# Shaping an antibody against an Enterococcus PTS EIIB protein

We start with an antibody Fv modelled against the helices and loops of a PTS EIIB type-3 domain-containing protein from Enterococcus.

The target: MLVYICCAGGMISSMFCQKIAKAADPKEVYFGQLHDVIADFQNLSATYSTLIAYGGEGEITKLSVEPIFKPYVDRVMVCPQVRYKTASLQKLLSPLDIPCMDIDMKTFGNMNGEKALRDILDFKQET

The starting design: VH: QVQLVQSGAEVKKPGSSVKVSCKASGGSVNNVIVSWVRQAPGQGLEYLGEVIYRKGRTNYNKKFKGRVTITADKSTSTAYMELSSLRSEDTAVYYCARDDLASIPTPGGAEYWGQGTMVTVSS VL: DVVMTQSPLSLPVTLGQPASISCRSSQSLDGLWGYRFFNWFQQRPGQSPRRLIYKVSDRASGVPDRFSGSGSGTDFTLKISRVEAEDVGVYYCMQALQSPHTFGQGTKLEIK

Backbone model:
Amino acid sequence: MLVYICCAGGMISSMFCQKIAKAADPKEVYFGQLHDVIADFQNLSATYSTLIAYGGEGEITKLSVEPIFKPYVDRVMVCPQVRYKTASLQKLLSPLDIPCMDIDMKTFGNMNGEKALRDILDFKQET
Amino acid sequence: QVQLVQSGAEVKKPGSSVKVSCKASGGSVNNVIVSWVRQAPGQGLEYLGEVIYRKGRTNYNKKFKGRVTITADKSTSTAYMELSSLRSEDTAVYYCARDDLASIPTPGGAEYWGQGTMVTVSS
Amino acid sequence: DVVMTQSPLSLPVTLGQPASISCRSSQSLDGLWGYRFFNWFQQRPGQSPRRLIYKVSDRASGVPDRFSGSGSGTDFTLKISRVEAEDVGVYYCMQALQSPHTFGQGTKLEIK
């Protein structure tokens, strides 16, 4: 399973992702930038039960959803600083049945990596 | 190295359904997309849809709106395409095509093709 | 839907001579990270299609180096440097950038 965490830029998402990585079992969960995870997808998906990729919201476009997100990405989580983009990202991702939801503001603000990991792994699209 | 073997030719009456199978020998069992493409006699290639094995997730060409169902059975490495409410215009060779989700260089490339299944719809 | 338009639709060629097939898309096929989701397929008489070229210019495994692909944006070309008898068949371009994936009409290559 590949989960994409998108923020406004790499630095803030990297700090939050480090808290999630610290809470994760390193034998079961892999973290990396989206391009790197996809470039090694066959090996990583054979080794780890969960892949968590991070990057910008700007990588989700009309030009990337079919060739990149549809085949590889199972869920998208949106950081609070770019939550104003969630509706537009959902328009691109919902036709592909890729759930796209906000990361809880309290979880992000507290840098609560354990709760974030549980929310990511147990996430279900609300309709 | 990956071989795709499809089920045999079928003759069907208008209004019935057909289900074509596509079994892989070799290749990945999870990181696979199987696409279905048809070719009417003397005509070009037409995309019907696909299934992503890992999730059973499907995507359909809206031209076939509600008539096509694509499924996968990972335990047997077999994909299926069912076309309902058959018409004479559905007479075609139906191909499965497979893409192993290797690194980015091949996404959606239809890397391997089955031998085709002739479906004839006649009264 | 992205429309793929091939030219010519019929291509008679003398053995040993070059051949060129053009394909145009109704919109740019440039994708994320500079990748282009554009492919060429060959269908020999009585056979299934096979992939010749992916990502515009990358030859698939087992494809002879007399086949080459080029192009960007909306304009793409397949070239055969010296046509051989086994090259007879129909050639299709295809885009995989947007759903549904779409093919060109096909170009039938024949030996004069």

Every structure and binding outcome here is computed rather than measured. Binder residues carry HC or LC, for heavy or light chain, and unmarked residues are the target's. Numbering runs sequentially along each chain.

The heavy chain sits over Lys70, Pro71 and Tyr72, reaching basic side chains toward Asp74 and Asp97. The light chain covers a greasier patch around Leu34, Pro67 and Ile68.

## 1. LC Trp33 to Phe, LC His101 to Tyr

In the parent, meaning our best design so far, LC Trp33 lies against Leu34, His35, Ile38 and Ile68 and hydrogen-bonds to Glu59. LC His101 bonds to Glu66.

Versus the parent, this mutant is predicted to be much the weaker binder. It has no reliable pose. Phenylalanine lacks tryptophan's hydrogen-bond donor, but either mutation could be responsible.

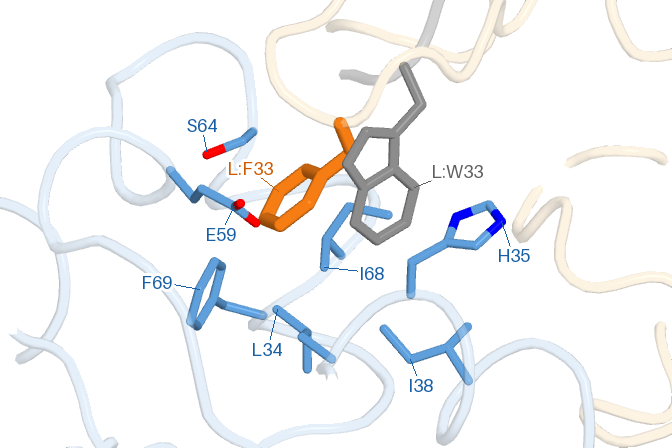
LC Trp33 to Phe, old side chain gray and new orange, with target residues including Leu34, His35 and Glu59 in blue. Each close-up shows one of several predicted models, with close polar atoms joined by dashes; the text follows the consensus of the predictions, so the two can differ.

## 2. HC Ser103 to Thr

This serine hydrogen-bonds to the backbone of Ala39.

If I had to sum up the prediction in a word, it'd be neutral, so the parent stays. Threonine loses that bond and only grazes Tyr72, suggesting the bond is dispensable.

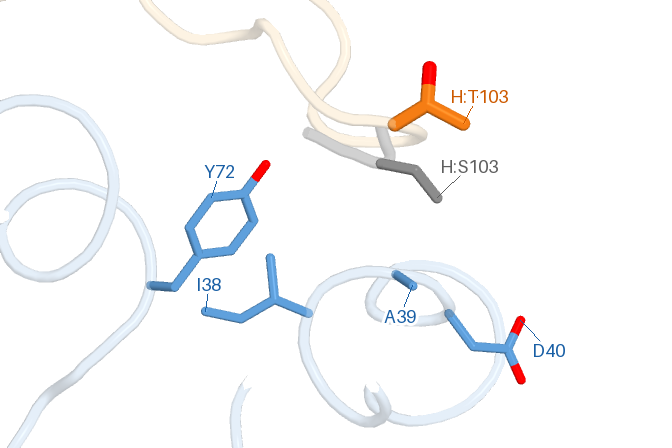
HC Ser103 to Thr, with Ala39 and Tyr72.

## 3. HC Asn31 to Leu, HC Leu101 to Gly

HC Asn31 rests on Phe41 and hydrogen-bonds to Ser45, while HC Leu101 covers Pro71 and Tyr72.

In the model, these mutations render the binder far less sticky. No dependable pose emerges. I suspect glycine leaves those two rings uncovered, though this pair alone cannot show it.

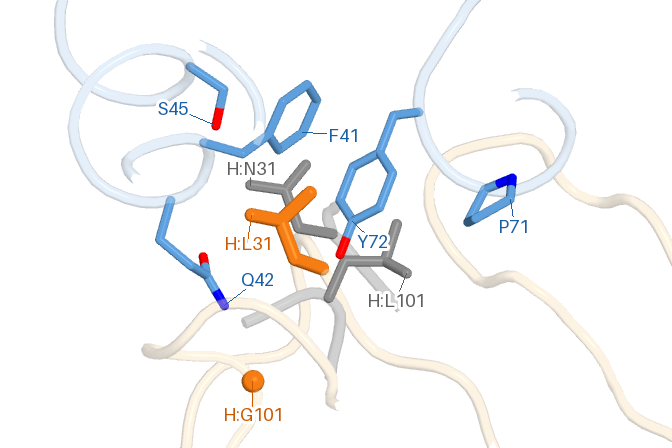
HC Asn31 to Leu and HC Leu101 to Gly, with Phe41, Ser45, Pro71 and Tyr72.

## 4. HC Leu101 to Phe, LC His101 to Asp

Here we change the leucine on Pro71 and Tyr72, along with the histidine bonded to Glu66.

With both in place, the target is predicted to be engaged far worse than by the parent. The pose is uncertain. Aspartate may repel Glu66, phenylalanine may crowd its neighbours, or both.

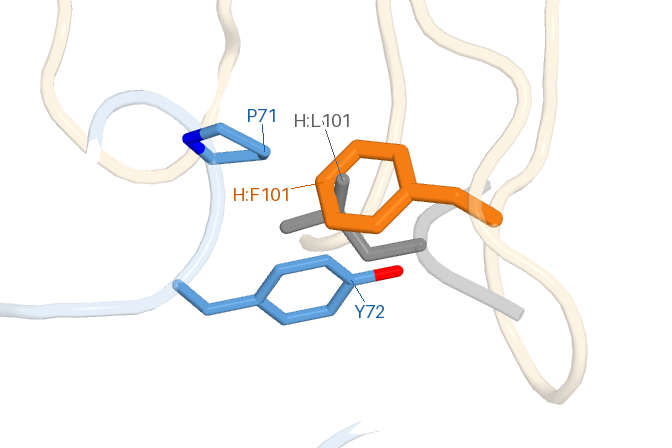
HC Leu101 to Phe, with Pro71 and Tyr72.

## 5. HC Glu50 to His, HC Arg57 to Tyr

HC Glu50 forms a salt bridge with Lys70, though it sits near the like-charged Glu66. HC Arg57 pairs with Asp97 and bonds to the Leu96 backbone.

Against the parent, we expect a much weaker binder. The model cannot place it reliably. Losing the salt bridges plausibly outweighs any relief from repulsion.

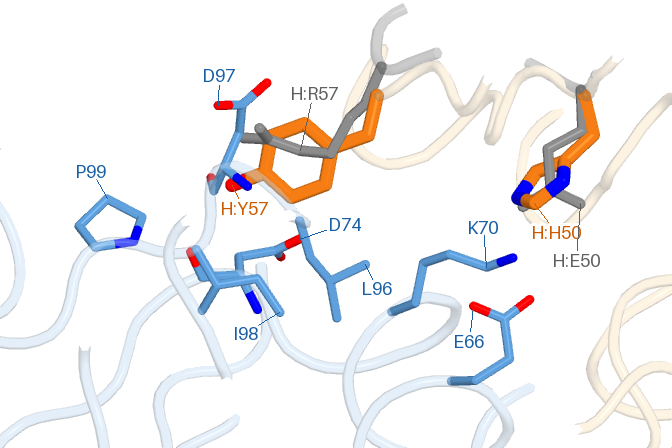
HC Glu50 to His and HC Arg57 to Tyr, laid onto the parent's pose, with Glu66, Lys70 and Asp97.

## 6. HC Arg54 to Ile

This arginine leans on Tyr72, bonds to the backbone of Pro71 and Tyr72, and forms a salt bridge with Asp74.

In a word, the prediction is worse, and by a wide margin. No convincing pose remains, and here a single mutation is responsible. Isoleucine has neither the charge nor the donors that probably make this position an anchor.

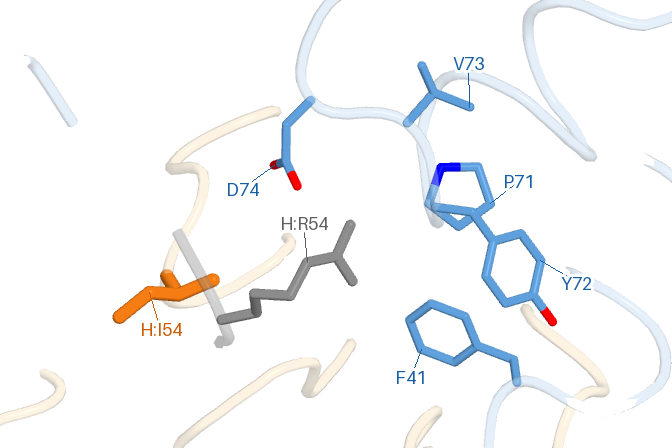
HC Arg54 to Ile, with Pro71, Tyr72 and Asp74.

## 7. HC Asn31 to Thr, LC Asp30 to Gly

HC Asn31 contacts Phe41 and Ser45, whereas LC Asp30 just brushes Leu63.

These mutations are computed to make the binder less sticky. Without a trustworthy pose, the cause stays open: threonine may fit poorly, or glycine may loosen the light-chain loop.

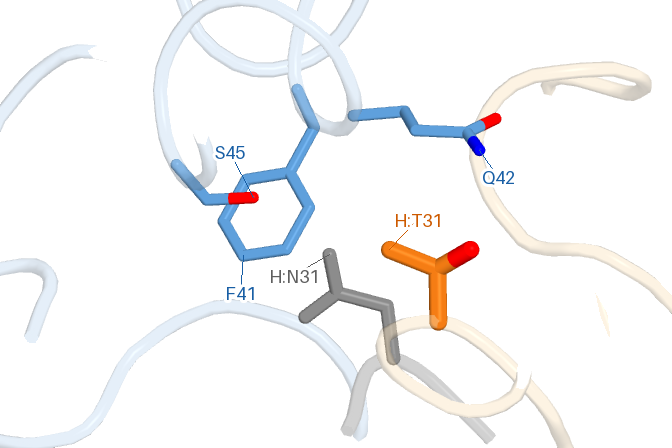
HC Asn31 to Thr, with Phe41, Gln42 and Ser45.

## 8. HC Arg57 to Tyr, LC Trp33 to Tyr

The arginine holds Leu96 and Asp97. The tryptophan spans the patch around Leu34 and Ile68 and bonds to Glu59.

With the tyrosines in place, modelled engagement is far poorer than the parent's, and the pose is unresolved. Tyrosine presumably cannot replace the arginine's charge, the tryptophan's breadth, or both.

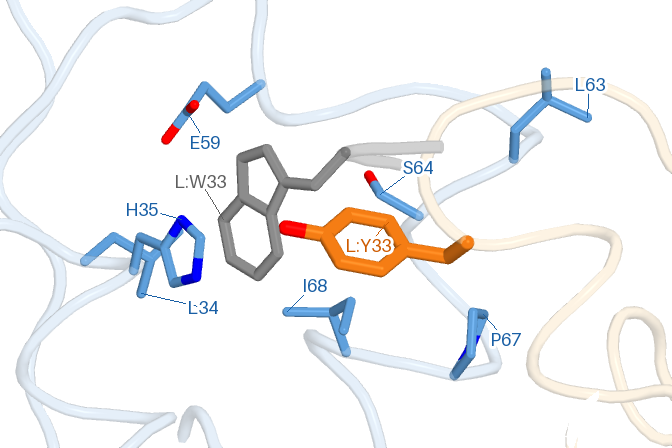
LC Trp33 to Tyr, laid onto the parent's pose, with Leu34, His35, Glu59 and Ile68.

## 9. HC Leu101 to Ile

We return to the leucine over Pro71 and Tyr72.

Versus the parent, this mutant is predicted to be about as good a binder, and leucine stays. Isoleucine touches the same residues, so an aliphatic side chain of this size seems sufficient, however it branches.

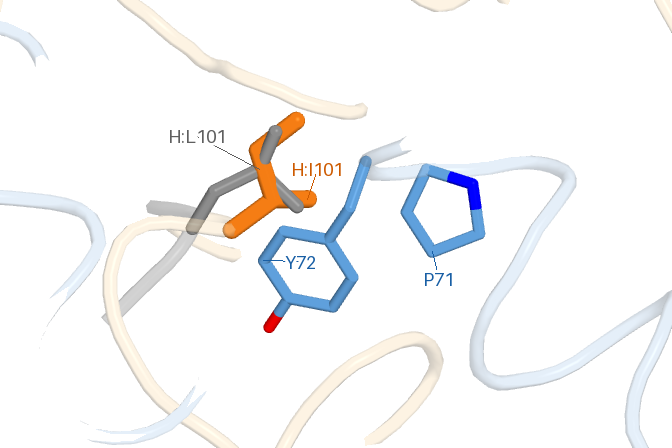
HC Leu101 to Ile, with Pro71 and Tyr72.

## 10. HC Ser103 to Phe, LC Phe37 to Tyr

HC Ser103 bonds to the Ala39 backbone, and LC Phe37 sits against Pro67.

My one word for this prediction is neutral, and neither mutation is kept. HC Phe103 lies along Ala39, Asp40 and Asn43, while LC Tyr37 stays on Pro67. Touching more residues, it appears, need not bring a gain.

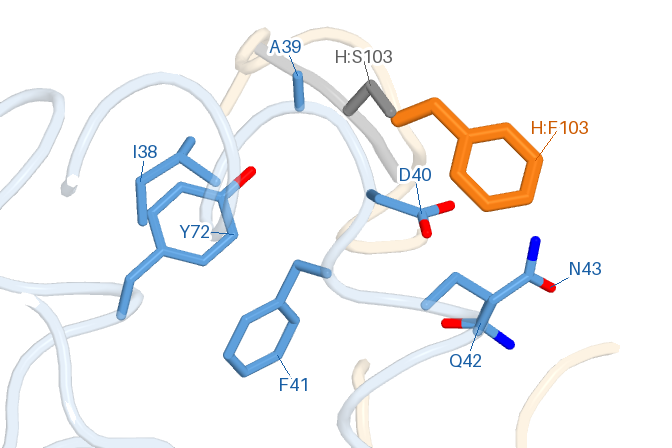
HC Ser103 to Phe, with Ala39, Asp40 and Asn43.

## 11. HC Pro105 to Tyr, LC Phe37 to Tyr

HC Pro105 has no consistent contact with the target, and LC Phe37, again, rests on Pro67.

In the model, this pair makes the binder stickier, and it becomes the parent. Yet HC Tyr105 finds no stable partner, and LC Tyr37 simply keeps Pro67.

Elsewhere, HC Asn31 gains a hydrogen bond to Gln42. HC Arg54 reaches Phe41, and HC Lys55 trades its Asp74 salt bridge for a bond to the Phe69 backbone, but those two residues shift likewise in neutral mutants 2 and 10. The contacts don't clearly explain the gain. Replacing proline might let the loop settle differently, though neither mutation is tested alone.

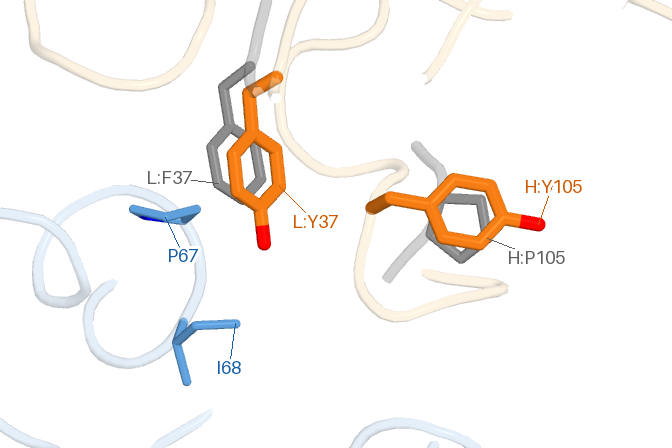
LC Phe37 to Tyr and HC Pro105 to Tyr, with Pro67 and Ile68.

## 12. HC Asn31 to Leu

In the new parent, this asparagine touches Phe41 and Gln42 and hydrogen-bonds to Gln42 and Ser45.

With leucine in place, the target is predicted to be engaged better, so we carry it forward. The hydrogen bonds go and the packing remains. Perhaps a nonpolar side chain suits Phe41, while water can satisfy the polar partners. This also points toward glycine as the trouble in mutant 3.

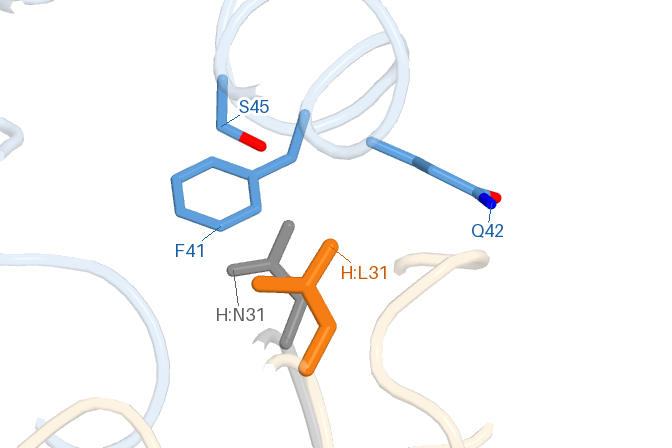
HC Asn31 to Leu, with Phe41, Gln42 and Ser45.

## 13. HC Asn30 to Arg, HC Leu101 to Gly

HC Asn30 makes no lasting target contact, and HC Leu101 still covers Pro71 and Tyr72.

Compared with the parent, this is expected to be a far weaker binder. The arginine reaches Gln42, Ser45 and Ala46, but glycine merely skims Gln42 and Tyr72, and HC Leu31 leaves Gln42 for Pro71 and Tyr72. The new contacts apparently cannot repay the missing leucine.

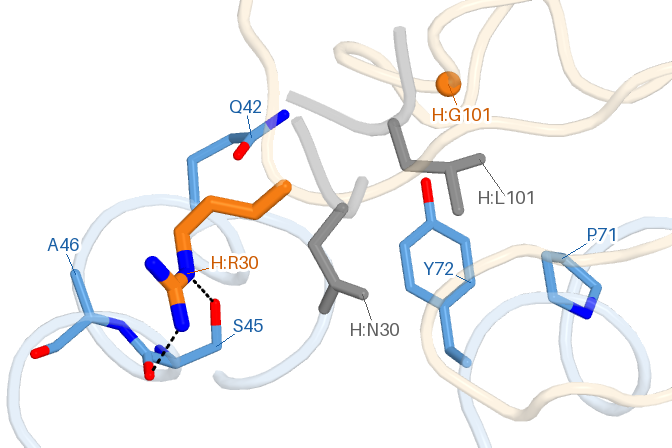
HC Leu101 to Gly and HC Asn30 to Arg, with Gln42, Ser45, Pro71 and Tyr72.

## 14. HC Arg54 to Tyr, HC Arg57 to Lys

These arginines pair with Asp74 and Asp97 respectively, and both bond to the target's backbone.

Summed up in a word, the prediction is worse, and the parent stays. HC Tyr54 keeps the backbone bonds to Pro71 and Tyr72, while HC Lys57 holds only the Asp97 backbone. Both salt bridges vanish, a likely cause, even though lysine is still positive.

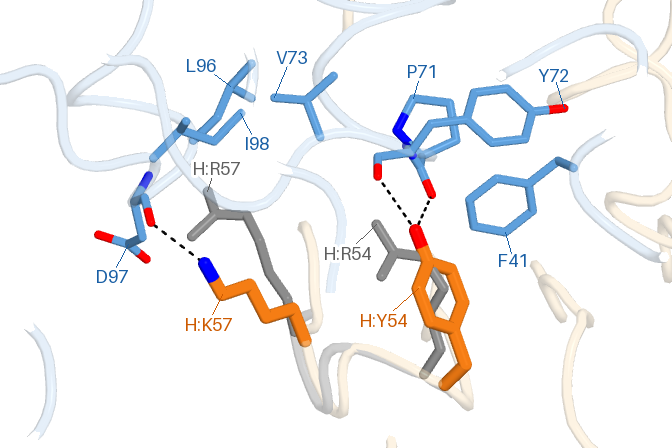
HC Arg54 to Tyr and HC Arg57 to Lys, with Pro71, Tyr72, Leu96 and Asp97.

## What this target wants

The best design is mutant 12, carrying HC Asn31 to Leu, HC Pro105 to Tyr and LC Phe37 to Tyr. It is predicted to bind far better than the start, with moderate confidence in the modelled interface.

Its sequence: VH: QVQLVQSGAEVKKPGSSVKVSCKASGGSVNLVIVSWVRQAPGQGLEYLGEVIYRKGRTNYNKKFKGRVTITADKSTSTAYMELSSLRSEDTAVYYCARDDLASIYTPGGAEYWGQGTMVTVSS VL: DVVMTQSPLSLPVTLGQPASISCRSSQSLDGLWGYRYFNWFQQRPGQSPRRLIYKVSDRASGVPDRFSGSGSGTDFTLKISRVEAEDVGVYYCMQALQSPHTFGQGTKLEIK

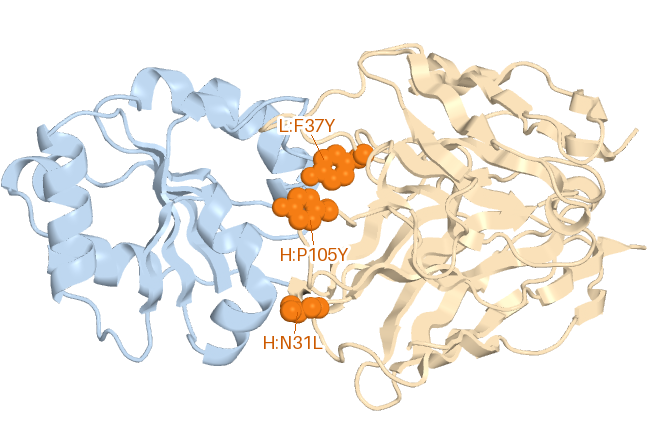
The final complex, target pale blue and binder pale orange, with side chains changed from the start as orange spheres.

The predictions favor nonpolar packing flanked by charged anchors. For packing, that means leucine or isoleucine at HC 101 over Pro71 and Tyr72, and leucine at HC 31 against Phe41. The clearest anchor is HC Arg54, joining Asp74 to the neighbouring backbone.

On evidence from paired mutations only, they also favor keeping HC Arg57 for Asp97, HC Glu50 for Lys70, LC His101 for Glu66 and LC Trp33 for the patch beside Glu59. The tyrosines at HC 105 and LC 37 are favored together, and HC 103 appears tolerant.

Above all, the predictions argue against stripping HC 101 to glycine or trading away the arginines that face the target's aspartates.